The target is L-threonylcarbamoyladenylate synthase from an unclassified Candidatus Saccharibacteria bacterium.

Target sequence: MNDAFTEITDALVNKGIAVVRTDTIYGIIALASRQRAVEKVYAAKRRDPSKQCIILIPGSGSVREHSATIAKYSAPDQPPTSIIVPATNEHEWLLRGGNTIAYRVVRDEFLKKVVQAVGPVIAPSANPEGLPPARTIEEAKAYFGDMVDAYIDGGEVPTDVQASRIIEVHPDGSVTVIRS

Starting minibinder: DDDDDDGGGTPEERYRRKVRRLRRRFREYLEFWRRSPGNRRAILRIMERTLEEEREKYEEEVANQ

Structure prediction before any mutation:
Amino acid sequence: MNDAFTEITDALVNKGIAVVRTDTIYGIIALASRQRAVEKVYAAKRRDPSKQCIILIPGSGSVREHSATIAKYSAPDQPPTSIIVPATNEHEWLLRGGNTIAYRVVRDEFLKKVVQAVGPVIAPSANPEGLPPARTIEEAKAYFGDMVDAYIDGGEVPTDVQASRIIEVHPDGSVTVIRS
Amino acid sequence: DDDDDDGGGTPEERYRRKVRRLRRRFREYLEFWRRSPGNRRAILRIMERTLEEEREKYEEEVANQ
């Protein structure tokens, strides 16, 4: 905890971007509040600038306008779920021309403490666009090299672990499943 | 009717199309790391793993038809 926590928080606050295992797969992450760090993630992944990233938050209360909705679909007995909601006051570098945004409540205790200490992070999968997600930190290092400021080894992600479920919750409360 | 299912295809057609796309993406990325033999070798191992997994999925799908 102490060395890994210090390393990832220093990277996010003082340098830019990190790779860490999330509740599902490895993510390449940056503070959502830091435009330059977010753009470093897009550059490292060669990501389409119009594609949004999910934002990891420590709890549903982080998004006041949608806290009840996020809490409902983030219950511990459900799979890890990213929840798309209407945008309110999010930065344009997160919205990227869209009018919705996706949040996921972190369940992993280590990453939750990190996000509590430094703020919400974008967390797309740790791979260049179109390539398979890294399952080990060694694969992530092969993909990103020195473009990433910290690599936090969380072991090997099993073959059958998938990225989170994605749902959209509309203003009228109806739900569209985007990815199971 | 018969020409509007271009994205579907047989299991073999889907598998071959996916393998072509993966090989192209890996080739593009390997060119990015052309001057780093260590990274290049690691990327090739990821490619080999990925293609083997896709082959196994395809074989399982065909066996379950």

Every structure and outcome here is computed by a model, not measured in an experiment.

## Mutant 1: I46L and R49H

On the binder's second helix, Ile46 rests against the target's Glu139 and Tyr143, while Arg49 forms a salt bridge with Glu139 and lies against Arg135. What is the effect of I46L with R49H on binding?

Prediction: Negative, strongly so, against the starting design, our first reference.

The model finds no reliable pose. Histidine is short and mostly uncharged, so losing the salt bridge is a plausible cause, though the mutations are not separated.

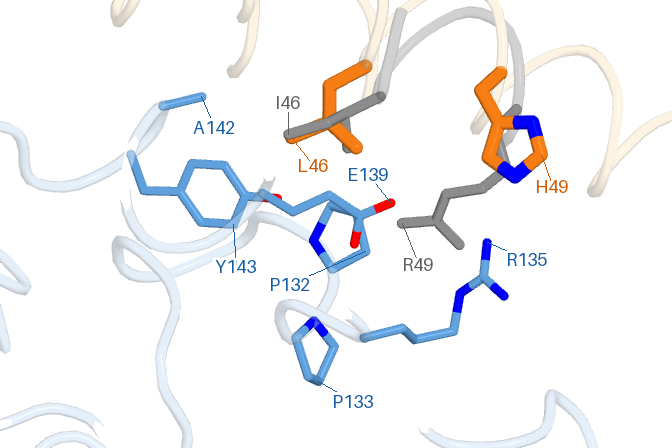
I46L and R49H near the target's Arg135, Glu139 and Tyr143, with old side chains gray, new ones orange and target residues blue. Each close-up shows one of several predicted models, with close polar atoms joined by dashes; the discussion ignores those that don't recur across predictions.

## Mutant 2: F26Y and Y29G

On the binder's first helix, Phe26 covers the target's Leu131 and Pro132. Tyr29 touches Pro128, Leu131 and Tyr143, and hydrogen-bonds to the Tyr143 backbone. How does the F26Y, Y29G mutant bind?

Prediction: Far more weakly than the reference.

No dependable complex emerges. Glycine removes a large side chain and destabilizes helices, while tyrosine brings a hydroxyl to a nonpolar patch. Either could be responsible.

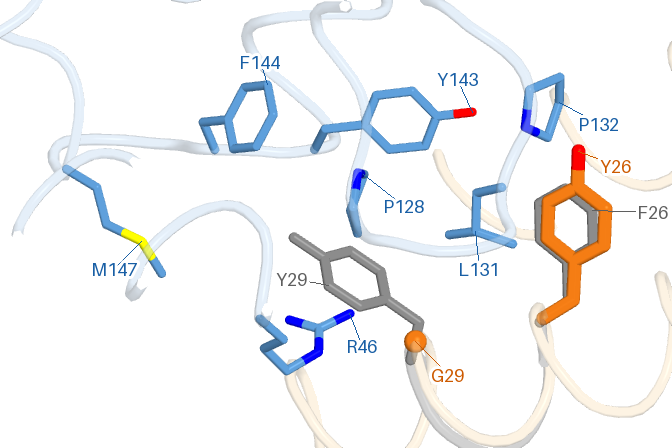
Y29G and F26Y by the target's Pro128, Leu131, Pro132 and Tyr143.

## Mutant 3: T50V

The binder's Thr50, on the second helix, touches the target's Pro132. Does T50V leave binding better or worse?

Prediction: Neither; it looks about equal, and the reference stays.

Val50 keeps that contact, and small additions elsewhere bring no clear benefit. Valine has nearly threonine's shape, so the hydroxyl seems dispensable.

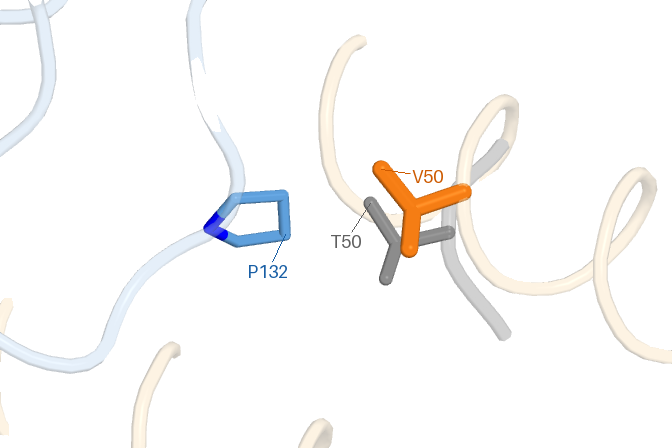
T50V beside the target's Pro132.

## Mutant 4: F26H and R49Q

The binder's Phe26 lies on the target's Leu131 and Pro132, and its Arg49 pairs with Glu139. Is binding gained or reduced with F26H and R49Q?

Prediction: Greatly reduced.

The binder cannot be placed with confidence. A more polar ring and the loss of a positive charge may both hurt.

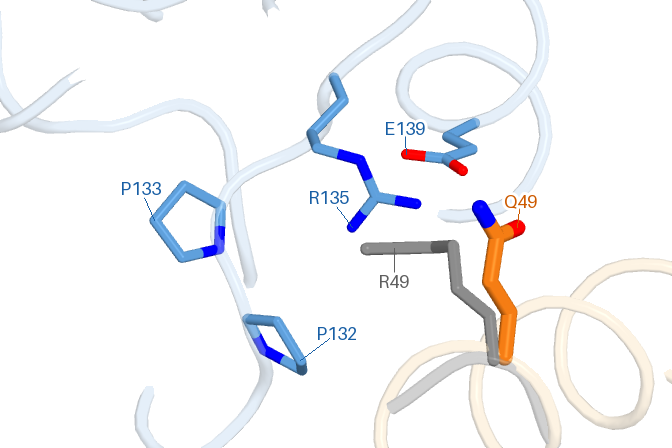
R49Q near the target's Arg135 and Glu139.

## Mutant 5: Y29F and I46L

The binder's Tyr29 and Ile46 both meet the target's Tyr143, the former with a hydrogen bond to its backbone. Can the Y29F, I46L mutant out-bind the reference?

Prediction: No, it ties, and is set aside.

Both new residues keep the old packing, and the hydrogen bond is lost at little apparent cost. Leucine's acceptability here casts suspicion on R49H in mutant 1.

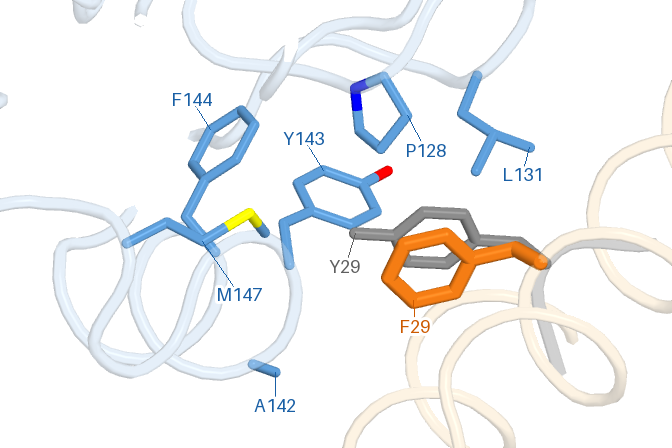
Y29F among the target's Pro128, Leu131 and Tyr143.

## Mutant 6: N39Q

The binder's Asn39, on the second helix, only grazes the target's Lys141 and Ala142. What does N39Q do to binding?

Prediction: The effect is positive, and this mutant becomes the reference.

Gln39 settles against Ala142 and hydrogen-bonds to its backbone, probably because the extra methylene brings the amide within reach. Elsewhere, the binder's Asp2 gains a salt bridge to the target's Lys51, while its Ile43 leaves Tyr143.

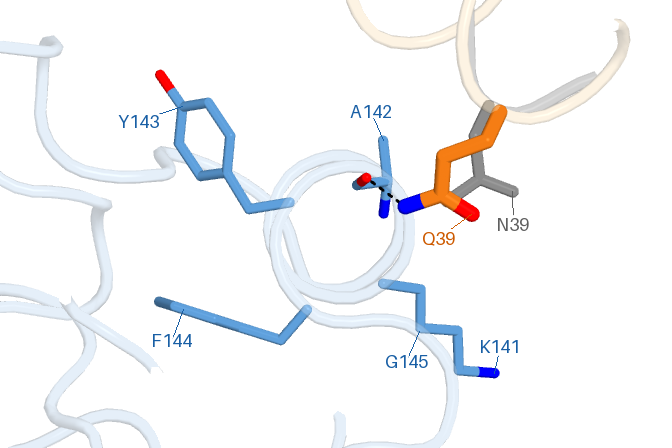
N39Q by the target's Lys141 and Ala142.

## Mutant 7: F26R and W33L

On the binder's first helix, Phe26 contacts the target's Leu131 and Pro132, and Trp33 contacts Met147. How does the F26R, W33L mutant compare?

Prediction: It binds much more weakly than the reference.

Arg26 just brushes the target's Leu131, and Leu33 its Arg46. The binder's Tyr29 loses its packing against Tyr143, as Gln39 and Ile43 do against Ala142. A charge on the nonpolar patch may unseat the helices, although W33L could contribute.

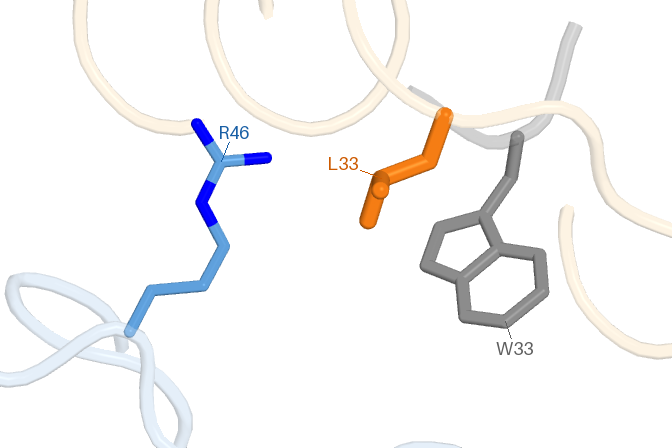
W33L near the target's Arg46, with the old binder laid onto the new pose.

## Mutant 8: F26N and I46P

The binder's Phe26 sits on the target's Leu131 and Pro132, and its Ile46 on Glu139 and Tyr143. Does the F26N, I46P mutant hold the target better or worse than the reference does?

Prediction: Far worse.

No credible pose results. Asparagine is a small, polar substitute for a ring, and proline tends to break helices, so both are suspects.

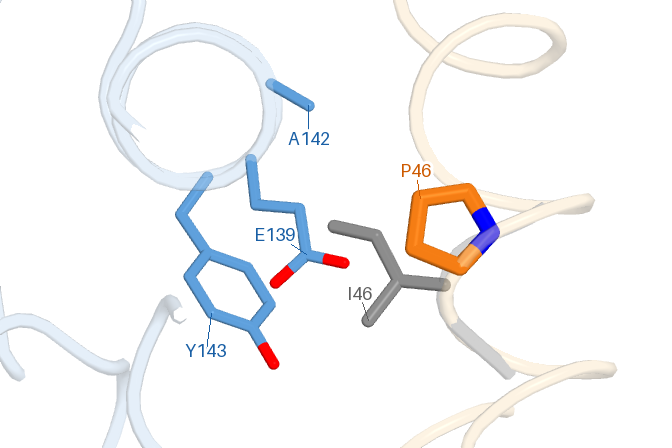
I46P by the target's Glu139, Ala142 and Tyr143, with the mutant laid onto the earlier design's pose.

## Mutant 9: Q39Y and I46Y

The binder's Gln39 hydrogen-bonds to the backbone of the target's Ala142, and its Ile46 fits against Glu139 and Tyr143. Do Q39Y and I46Y gain or lose binding?

Prediction: They lose a great deal.

The modelled placement is unreliable. These bulky rings may crowd the target's helix, and the glutamine amide is gone too.

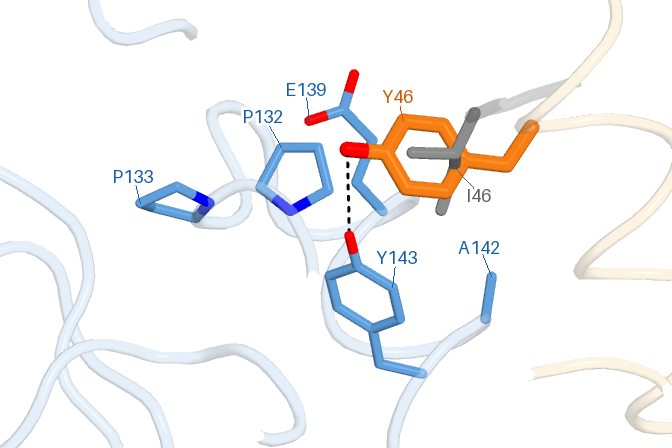
I46Y near the target's Pro132, Glu139 and Tyr143.

## Mutant 10: D4E and Y29M

Asp4, in the binder's N-terminal tail, has no lasting target contact. Tyr29 meets the target's Pro128, Leu131 and Tyr143. Can the D4E, Y29M mutant beat the reference?

Prediction: Yes, it can, and both mutations carry forward.

Met29 keeps the packing without the hydrogen bond, and Glu4 stays free. The binder's Trp33 now reaches the target's Gly145, and its Ile43 regains Tyr143. Flexible methionine may let the helices seat better, but neither mutation is tested alone.

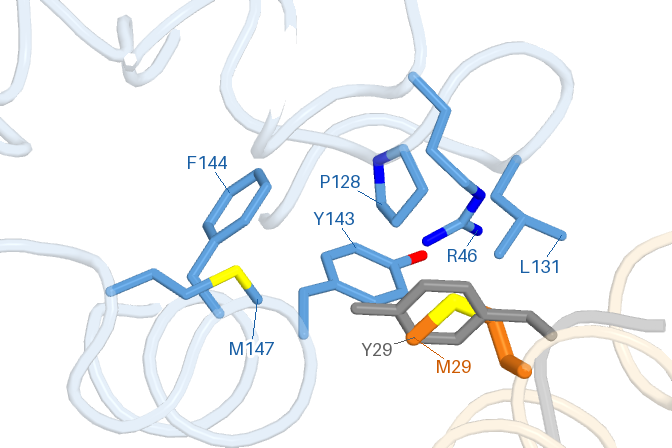
Y29M among the target's Pro128, Leu131 and Tyr143.

## Mutant 11: G7P

Gly7, also in the binder's tail, makes no steady contact with the target. What is the effect of G7P?

Prediction: Neutral, so the reference stands.

Pro7 is equally detached, which may be why stiffening this spot matters little. The binder's Trp33 slips off the target's Met147 without evident cost.

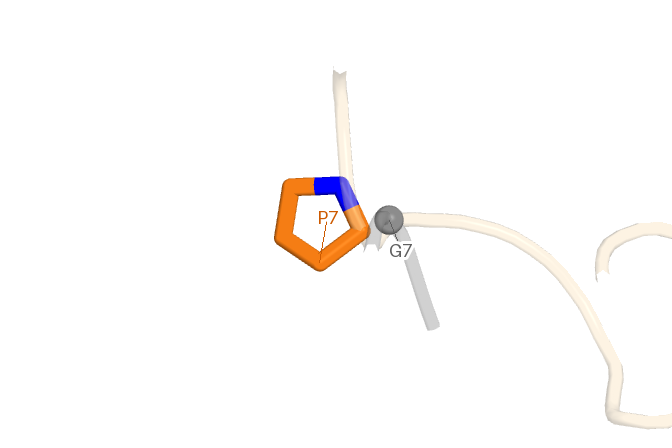
G7P, with no target residue close enough to draw.

## Mutant 12: R25E and W33D

On the binder's first helix, Arg25 lies along the target's Gly130 and Leu131, and Trp33 along Phe144, Gly145 and Met147. How does the R25E, W33D mutant bind?

Prediction: More weakly than the reference.

Glu25 keeps only Leu131, and Asp33 scarcely reaches the target's Arg46. The binder's Phe32 and Ile43 lose packing, and Gln39 its hydrogen bond to Ala142. Acids may suit these spots poorly, with the target's Glu129 near one and nonpolar residues near the other.

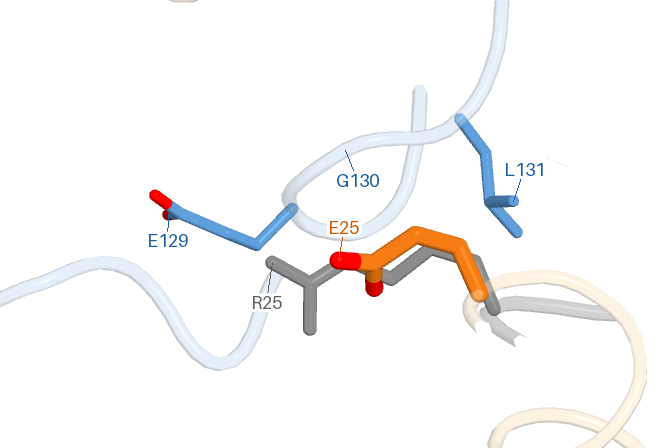
R25E by the target's Glu129, Gly130 and Leu131.

## Mutant 13: R25S and A42R

The binder's Arg25 touches the target's Gly130 and Leu131, while Ala42, on its second helix, touches the target's own Ala142. Is binding better or worse with R25S and A42R?

Prediction: Worse.

Both positions keep their contacts, and Ser25 adds a hydrogen bond to the Gly130 backbone, though the binder's Trp33 leaves Gly145. The contacts do not readily explain the decline.

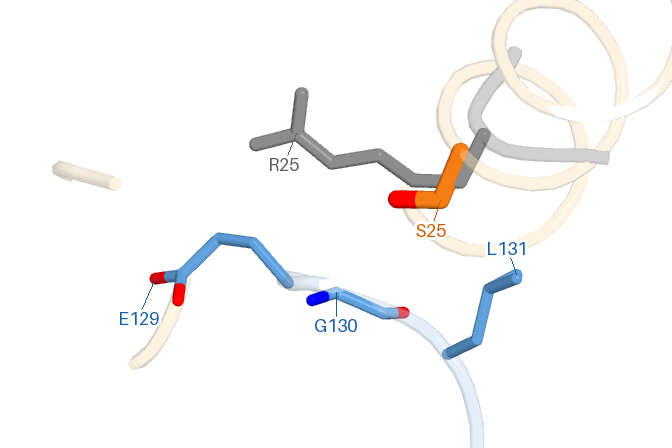
R25S by the target's Glu129, Gly130 and Leu131.

## Mutant 14: G9S and W33Y

Gly9, in the binder's tail, has no regular partner, while its Trp33 spans the target's Phe144, Gly145 and Met147. Is binding gained or reduced with G9S and W33Y?

Prediction: Neither; it is about unchanged, and we keep the reference.

Ser9 stays free. Tyr33 switches to the target's Tyr143, touching it and hydrogen-bonding to its backbone, while the binder's Phe32 loses Met147. These changes may offset each other.

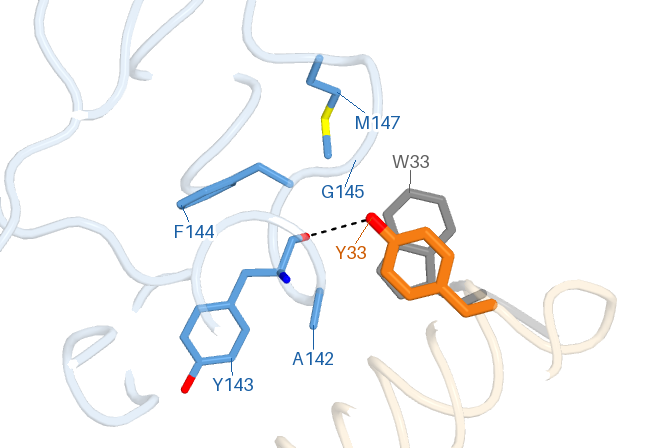
W33Y near the target's Tyr143, Phe144, Gly145 and Met147.

## Mutant 15: E48R

The binder's Glu48, on the second helix, does not steadily engage the target. Can the E48R mutant out-bind the reference?

Prediction: No, it ties, and is not kept.

Arg48 finds no partner either, so the charge reversal probably lies too far from the interface to register.

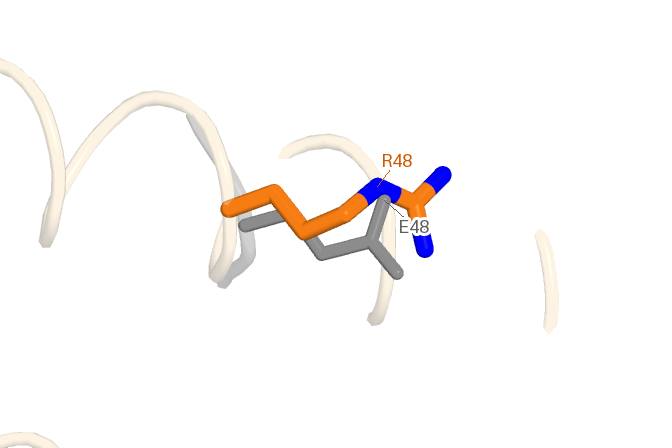
E48R, with no target residue near enough to show.

## Mutant 16: F26L

The binder's Phe26 covers the target's Leu131 and Pro132. What is the effect of F26L on binding?

Prediction: Sharply negative.

Leu26 holds Leu131 but loses Pro132. The binder's Phe32 leaves Met147 and its Trp33 leaves Phe144 and Gly145; new contacts from its Arg35 and Ile46 do not compensate. This lone mutation suggests that hydrophobicity is not enough and that the ring's size and shape matter.

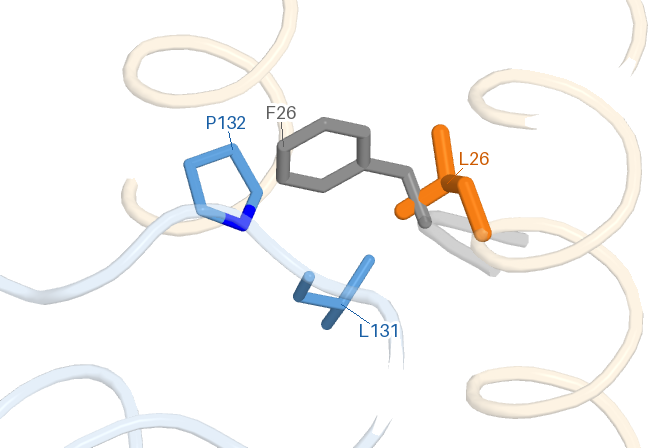
F26L against the target's Leu131 and Pro132.

## Mutant 17: W33V and E48R

The binder's Trp33 lies across the target's Phe144, Gly145 and Met147, while its Glu48 has no steady partner. How does the W33V, E48R mutant bind?

Prediction: More tightly than the reference, which it replaces.

Neither new residue makes a lasting contact, and the binder's Gln39 loses a hydrogen bond to the target's Lys141 backbone, so contacts do not explain the gain. Since E48R alone ties, the benefit probably comes from W33V or from the combination.

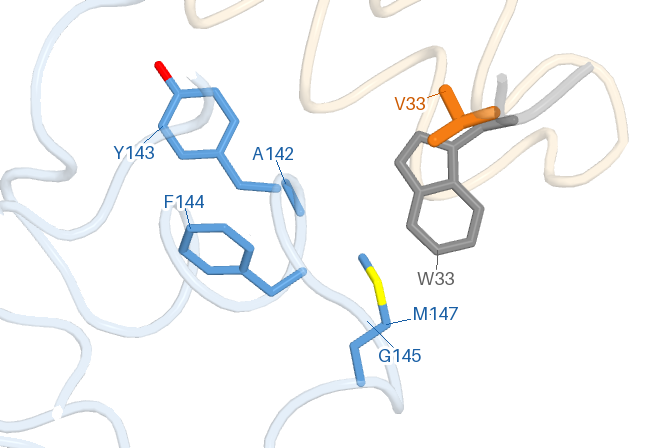
W33V near the target's Phe144, Gly145 and Met147.

## Mutant 18: E4W and R25T

The binder's Glu4 has no stable contact, and its Arg25 lies on the target's Gly130 and Leu131. Do E4W and R25T leave binding better or worse?

Prediction: Neither; it looks about equal, and the reference remains.

Trp4 reaches the target's Arg179 to no clear advantage, and Thr25 preserves both contacts. Position 25 apparently need not be positive.

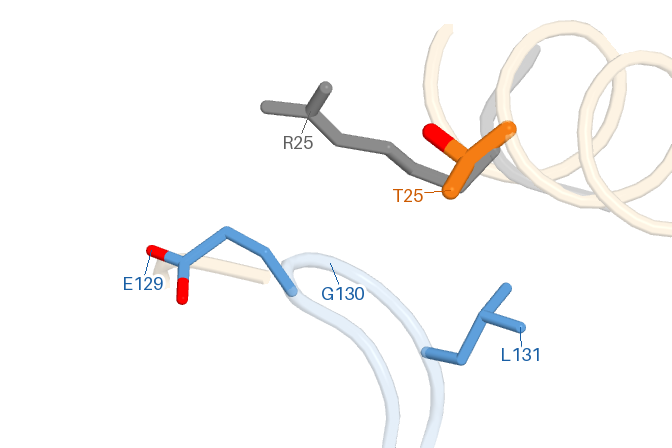
R25T by the target's Glu129, Gly130 and Leu131.

## What the target wants

The best design is mutant 17, carrying D4E, Y29M, W33V, N39Q and E48R. It has a confidently modelled interface and is predicted to bind far better than the start.

Final sequence: DDDEDDGGGTPEERYRRKVRRLRRRFREMLEFVRRSPGQRRAILRIMRRTLEEEREKYEEEVANQ

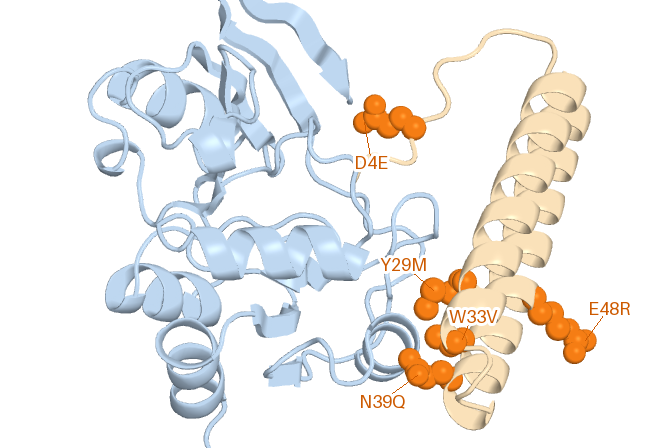
The final complex, with the target pale blue, the binder pale orange and side chains that differ from the start as orange spheres.

On the binder's first helix, the predictions favor phenylalanine at 26, over the target's Leu131 and Pro132; every mutant replacing it fares far worse. Position 29 suits a sizeable hydrophobic residue against the target's Pro128, Leu131 and Tyr143, with methionine in the best design. Position 33 needs no large ring.

On the second helix, they favor glutamine at 39 to reach the target's Ala142 backbone, isoleucine or leucine at 46, and threonine or valine at 50. Arg49, paired with the target's Glu139, looks worth keeping, although it is never mutated alone.

Other modelled contacts go untested: the binder's Asp1 and Asp2 with the target's Arg47, Asp2 with Lys51, Phe32 with Arg46 and Met147, Ile43 with Ala142 and Tyr143, and Glu53 with Arg135.

On the weaker evidence of paired mutations, the predictions discourage glycine at binder position 29, proline or tyrosine at 46, tyrosine at 39, arginine at 42, and acids at 25 and 33.